# Designing a minibinder against a grass annexin

The target is an annexin from Poaceae, the grass family.

Target sequence: SPAAAGFENECREIHGACDEPRRLSRLLAHRSASERQQIKATYRAMFGEDLAGRLHKTLTANQDNELCNLLYLWMLDLAERDAIMARDAIESGAAADYRALVEVFTRRKQDQLFFTKQAYLARFKKNLEQDMVTDPSHPYQRVSAIGSSGNLPQVAPR

Starting binder sequence: GRRELEEILRGLQRMRATPRRLLETPSPDRGMLQAPVRAANELIREVRAALRNGASPEAIRDMRGDFDLYEHMFEDLMEQIEEEARQ

Every structure here, and every verdict on whether a change helped or hurt binding, came from computation, not from measurement.

## Trial 1: R38L and M73E

This trial combined R38L, in the binder's helix 2, with M73E, in its helix 3. The modelled interface deteriorated badly, and the parent sequence was kept. R38 had packed against the target's E66 and formed a salt bridge with it, while M73 had sat against the target's L70, L71 and W74. The model did not settle on a trustworthy placement for the variant, so its new contacts cannot be read. A likely reason is that E73 put a negative charge among greasy side chains, but R38L also removed a charge pair, and the trial cannot separate the two.

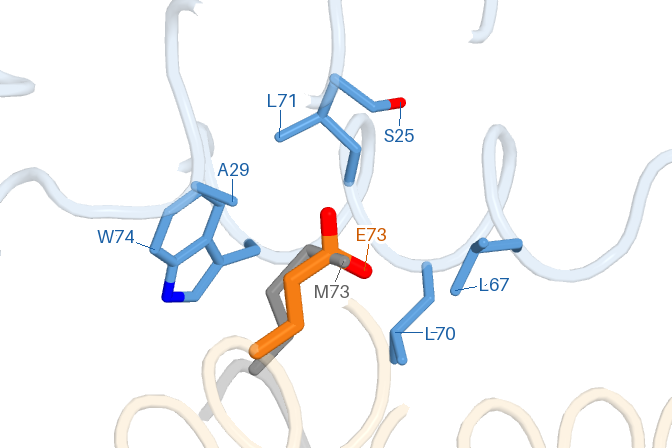
Close-up of M73E, with the old side chain in gray, the new one in orange and the target's S25, A29, L67, L70, L71 and W74 in blue. These views use one predicted model apiece and draw its polar contacts as dashes; only those that persist from model to model count as bonds in the text.

## Trial 2: D76E and E84D

Both substitutions were in helix 3, and each exchanged one acid for the other. The variant was expected to bind about as strongly as the parent sequence, which stayed in place. D76 had paired with the target's R36, hydrogen-bonded to W74 and packed on it; E76 kept the salt bridge and the packing but not the hydrogen bond. E84 had bridged to the target's R108, whereas D84 bridged to R81 and packed on L78. Retaining the negative charge at both positions probably explains the small effect, since arginines were within reach either way.

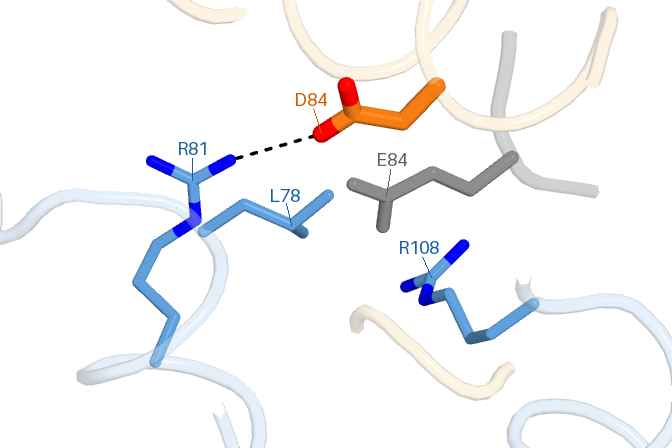
Close-up of E84D, showing the target's L78, R81 and R108.

## Trial 3: L77E

L77E changed a helix 3 residue at the margin of the interface. The modelled interaction was neither stronger nor weaker to any clear degree, and the substitution was not carried forward. L77 had made only glancing contact with the target's L70, W74 and R81. E77 formed a salt bridge with R81, a natural partner for an acid. Nearby, the binder's D66 stopped packing on the target's R22 and leaned on L67 instead, while D62 took up packing on R22. The new charge pair may simply have made up for the little that leucine contributed.

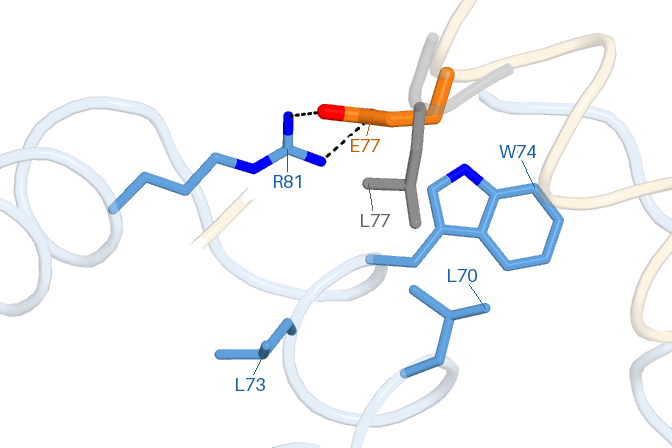
Close-up of L77E, showing the target's L70, L73, W74 and R81.

## Trial 4: D76M

Here the helix 3 acid D76 became methionine. Predicted binding held level, so the parent sequence still had D76. M76 kept the packing on the target's W74 but lost the salt bridge with R36 and the hydrogen bond to W74. Elsewhere, the binder's H72 gained packing on the target's H30 and M73 on A29, while A39 lost its contacts with E66 and L70. Methionine's greasy surface suits tryptophan, which may have offset the missing charge.

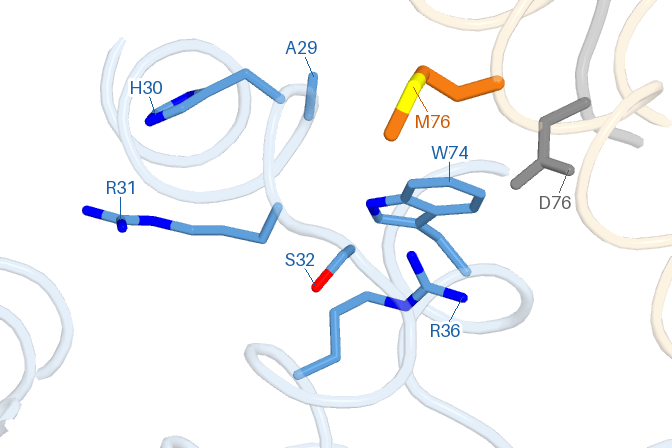
Close-up of D76M, showing the target's A29, H30, R31, S32, R36 and W74.

## Trial 5: D66E and M73K

Both substitutions fell in helix 3: D66E lengthened an acid, and M73K replaced methionine with a positively charged residue. The variant was expected to be a much weaker binder, and neither substitution was kept. D66 had formed a salt bridge with the target's R22, and M73 had packed on L70, L71 and W74. Again the model gave no dependable placement, so what E66 and K73 would touch is unknown. Lysine's charge is a poor match for that greasy patch, which makes M73K the likelier cause, though D66E was never tested alone.

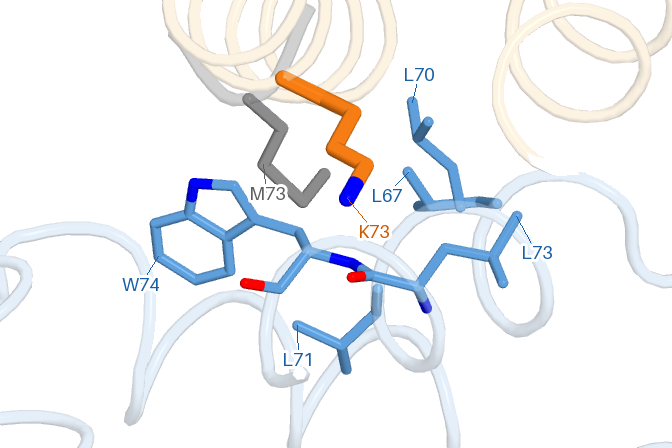
Close-up of M73K, with the variant laid onto the earlier design's pose and the target's L67, L70, L71, L73 and W74 shown.

## Trial 6: A39M and L77T

A39M enlarged a small helix 2 residue, and L77T made a marginal helix 3 position smaller and more polar. Overall, the modelled interface was essentially unchanged, and the parent sequence went forward as before. A39 had packed on the target's E66 and L70; M39 kept both and added L67. T77 retained only a slight touch on W74. The binder's P28 also reached E103 and V104, but D66 lost its packing on R22. The larger greasy side chain evidently fitted beside the leucines, yet its added contact brought no predicted gain in this pairing.

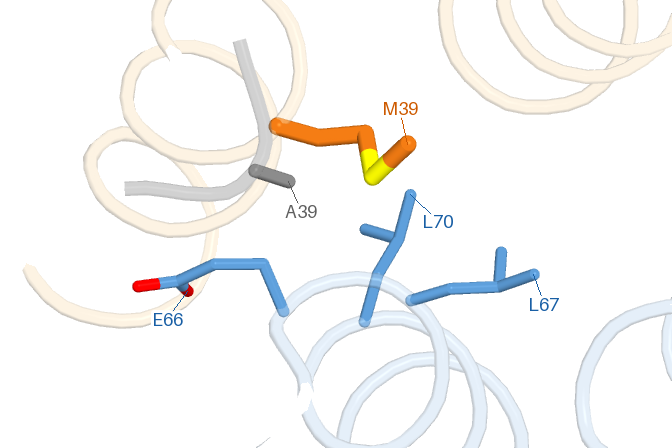
Close-up of A39M, showing the target's E66, L67 and L70.

## Trial 7: A39N and L77D

The same two positions were changed again, this time to asparagine in helix 2 and aspartate in helix 3. The modelled interaction became far weaker, and both substitutions were dropped. In the parent sequence A39 packed on the target's E66 and L70, and L77 only brushed L70, W74 and R81. No reliable arrangement emerged for the variant, so the contacts cannot show how it failed. Placing polar N39 against L70 is one plausible cause. L77D may have contributed too, even though the longer acid in L77E had been tolerated, and the pair was not split.

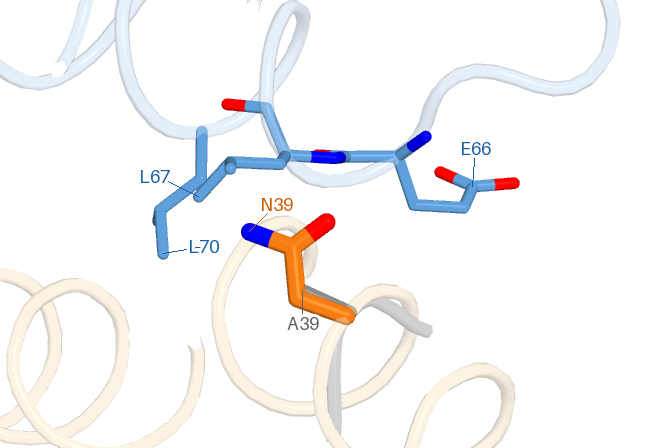
Close-up of A39N, with the variant laid onto the earlier design's pose and the target's E66, L67 and L70 shown.

## Trial 8: D76Q

D76Q replaced the helix 3 acid with a neutral, polar side chain. Computed binding stayed about where it was, and D76 remained. Q76 still packed on the target's W74, but the salt bridge with R36 and the hydrogen bond to W74 were gone. The binder's P28 gained packing on V104, and M73 exchanged L71 for A29. Since glutamine has no charge to offer R36, the result suggests that this salt bridge adds little to the prediction.

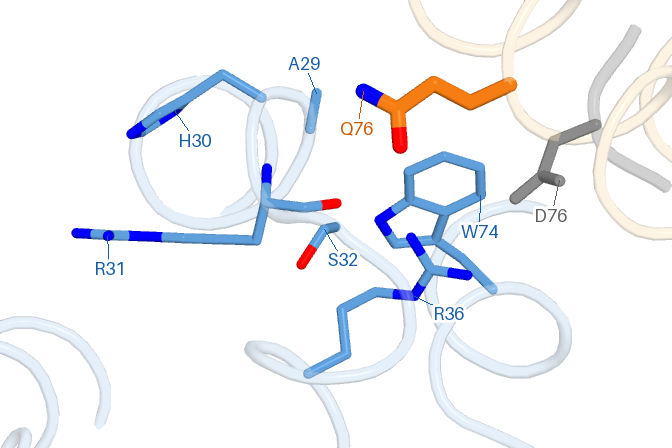
Close-up of D76Q, showing the target's A29, H30, R31, S32, R36 and W74.

## Trial 9: D62N and D76E

This helix 3 pair removed a charge at position 62 and lengthened the acid at position 76. The variant was predicted to bind much as the parent sequence did, and it did not replace it. D62 had barely met the target's R26, while N62 packed on R22. E76 held the salt bridge with R36 and the packing on W74, without the hydrogen bond to W74. With so little contact at D62 to begin with, losing its charge probably cost little.

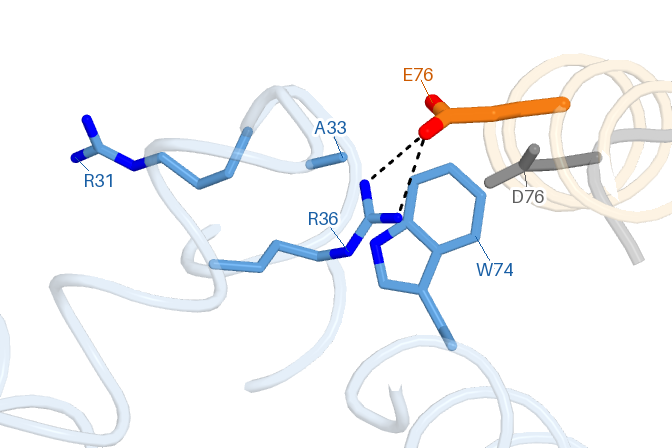
Close-up of D76E from the pair D62N and D76E, showing the target's R31, A33, R36 and W74.

## Trial 10: P36H

P36H replaced a helix 2 proline with histidine. The modelled interface improved, and H36 became part of the parent sequence. Position 36 packed on the target's L70 both before and after, so its own contact does not explain the gain. Around it, the binder's D29 formed a salt bridge with the target's R81, A35 began to pack on L70, and E42 added a hydrogen bond to the backbone of L67, though D66 lost its packing on R22. The benefit may lie in these neighboring contacts, but that remains an inference.

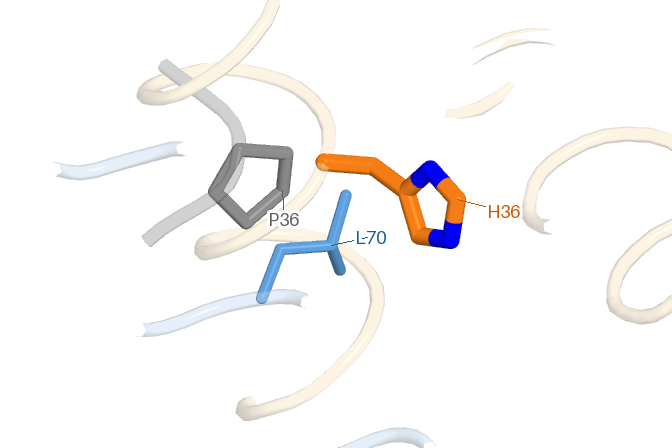
Close-up of P36H, showing the target's L70.

## Trial 11: E42D and Q87T

E42D shortened an acid in helix 2, and Q87T altered the loop at the binder's C-terminal end. Together they left the modelled interaction at about the same strength, and the parent sequence was retained. E42 had hydrogen-bonded to the backbone of the target's E66 and L67 while packing on E66; D42 kept only the packing. Q87 had packed on K109, and T87 made no steady contact. Aspartate's shorter reach fits the lost hydrogen bonds, but the contacts do not show why losing them cost so little.

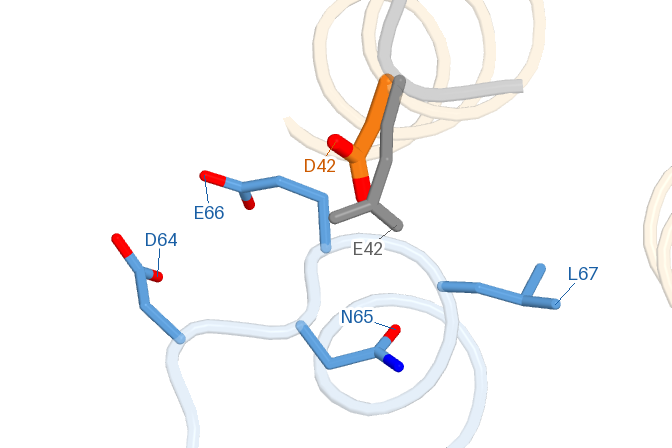
Close-up of E42D, showing the target's D64, N65, E66 and L67.

## Trial 12: D29H

D29H changed a loop residue just ahead of helix 2. Predicted strength did not clearly move, so D29 stayed. The acid's salt bridge with the target's R81 disappeared, and H29 packed on M85 instead. The binder's P26 and P28 picked up packing on A96 and M85, while M32 lost R81 and A35 lost L70. An aromatic ring can pack well against methionine, which may have balanced the missing charge pair.

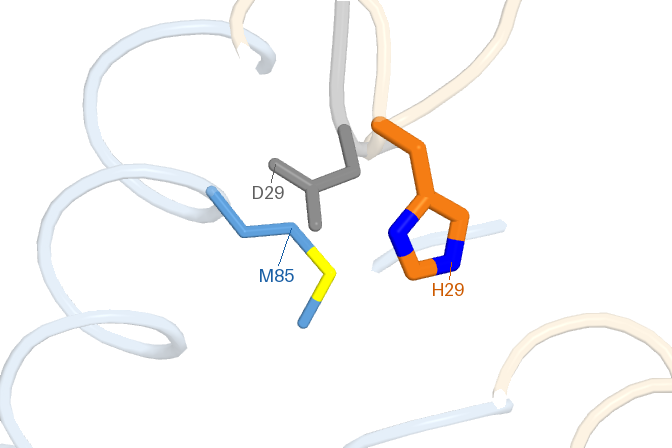
Close-up of D29H, with the old binder laid onto the new pose and the target's M85 shown.

## Trial 13: R38Y

R38Y put an aromatic residue in place of the helix 2 arginine. The variant was expected to be neither a stronger nor a weaker binder, and R38 was kept. R38 had packed on the target's E66 and paired with its charge; Y38 kept the packing and gave up the salt bridge. Tyrosine's broad side chain probably preserved enough contact to compensate.

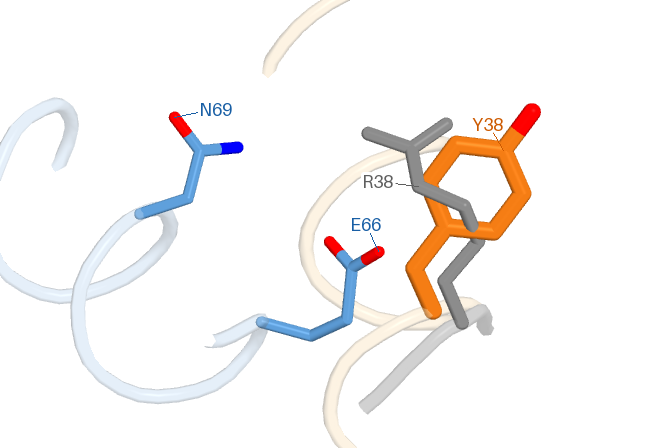
Close-up of R38Y, showing the target's E66 and N69.

## Trial 14: D76E

D76E was now tested alone, with H36 in the background. The modelled interface neither improved nor deteriorated noticeably, and D76 stayed in the parent sequence. E76 reproduced everything the aspartate had done: the salt bridge with the target's R36, and the hydrogen bond and packing with W74. The one listed loss was the hydrogen bond from the binder's Q80 to R81. With charge and contacts both conserved, an even result is unsurprising.

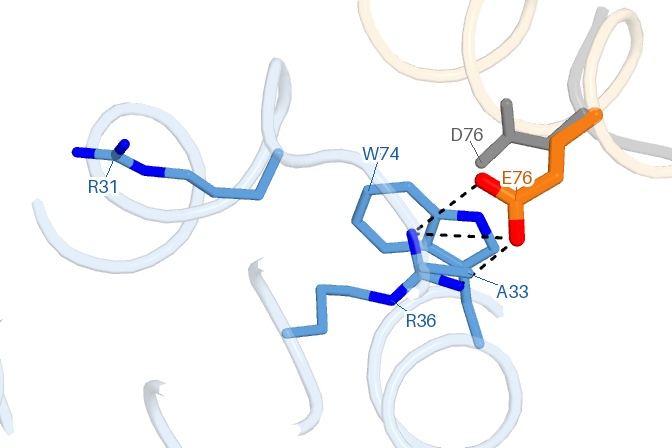
Close-up of D76E, showing the target's R31, A33, R36 and W74.

## Trial 15: D76S

D76S put a small, uncharged residue at the same helix 3 position. Expected binding was again on a par with the parent sequence, which was not altered. S76 still packed on the target's W74 but lost the salt bridge with R36 and the hydrogen bond. The binder's P26, R30 and M73 gained packing on R107, M85 and A29, while E42 lost its hydrogen bond to the backbone of L67, L43 its packing on L67, and H72 its packing on A29. These scattered exchanges may have cancelled out.

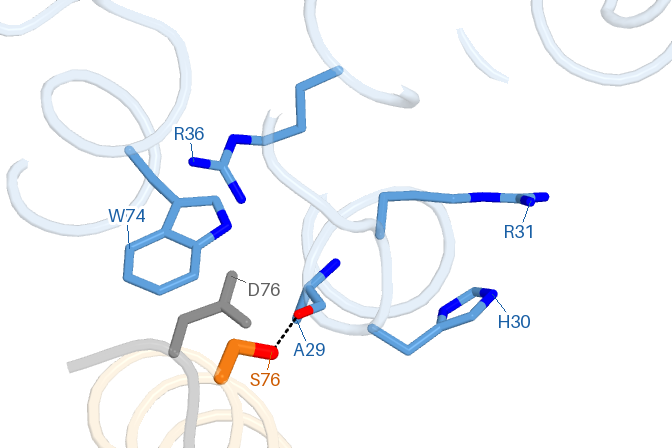
Close-up of D76S, showing the target's A29, H30, R31, R36 and W74.

## Trial 16: P28E and H36M

P28E added an acid to the loop before helix 2, and H36M replaced the histidine carried by the parent sequence. The pair was predicted to bind about equally well, and neither substitution was adopted. P28 had only grazed the target's D82, M85, V104 and R108; E28 formed a salt bridge with R108, along with a hydrogen bond from its own backbone. M36 packed on L70 as H36 had, and the binder's M32 joined it there, while Q80 lost its hydrogen bond to R81. An acid suits R108, but any benefit was not visible in the combined result.

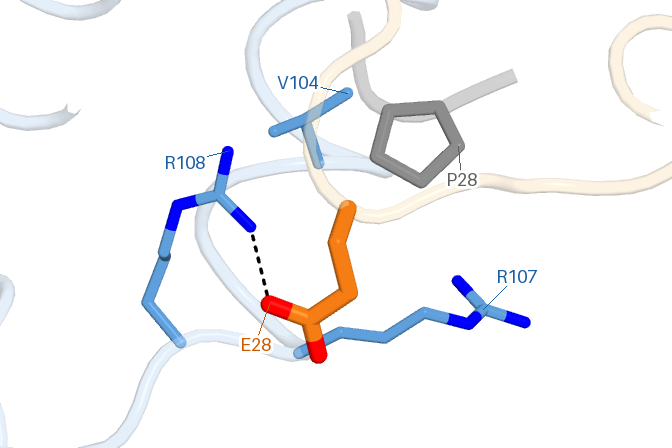
Close-up of P28E, showing the target's V104, R107 and R108.

## Trial 17: A35L and D68E

A35L enlarged a greasy residue in helix 2, and D68E lengthened an acid in helix 3. The modelled interaction got stronger, and both substitutions entered the parent sequence. A35 had packed only on the target's L70, whereas L35 covered E66, N69 and L70. Position 68 had no steady target contact before or after. The binder's P26 gained E103 and R107, and S27 made a backbone hydrogen bond to E103, while D29 lost its salt bridge with R81. Leucine's larger greasy surface is the likelier source of the gain, though D68E was not tested separately.

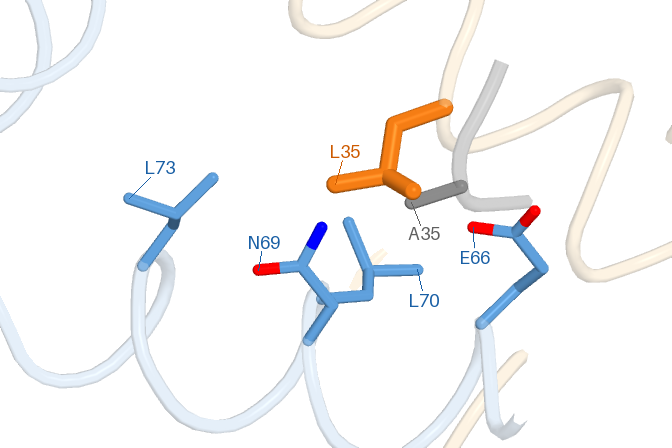
Close-up of A35L, showing the target's E66, N69, L70 and L73.

## The best design

The overall best design carried P36H, A35L and D68E, and was predicted to bind far more strongly than the starting sequence.

Final binder sequence: GRRELEEILRGLQRMRATPRRLLETPSPDRGMLQLHVRAANELIREVRAALRNGASPEAIRDMRGDFELYEHMFEDLMEQIEEEARQ

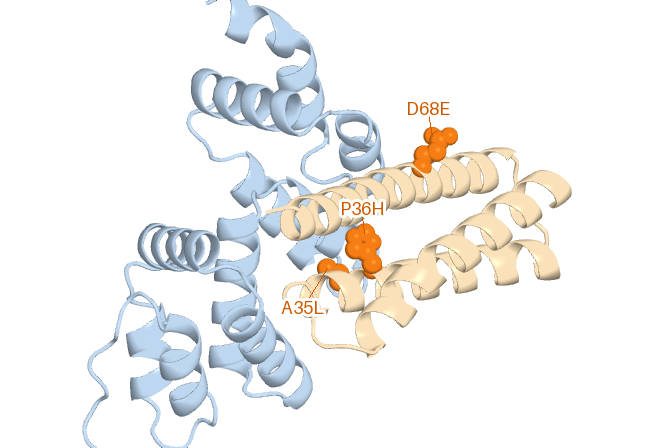
The whole final complex, with the target in pale blue, the binder in pale orange and the side chains that differ from the start as orange spheres.

## What this target wants from a binder

The predictions favor a greasy center bordered by charge. M73 faces the target's L70, L71 and W74, and a large, uncharged, greasy side chain looks best there. Both variants that put a charge at this position collapsed, although each carried a second substitution.

Helix 2 should cover E66 and L70. Leucine at position 35 is favored, with the caution that it arrived alongside D68E. Histidine at 36 did better than proline when tested alone, and methionine there held level when paired with P28E. At 39, alanine or methionine appears acceptable; asparagine is best avoided, though its failure was shared with L77D.

Around this center, acids suit the target's arginines: D62 and D66 near R22, and D29 and E84 near R108. Not every charge pair matters equally. Position 76 accepted glutamate, methionine, glutamine and serine without a clear change, so its link to R36 seems dispensable. R38 can likewise give way to tyrosine, which still packs on E66. E42 offers hydrogen bonds to the backbone of E66 and L67, yet aspartate was tolerated there alongside Q87T.

Position 77 is marginal: glutamate was tolerated alone and threonine alongside A39M, but aspartate is a risk. Overall, the predictions favor filling the greasy surface around L70 before adding more charge pairs at the rim.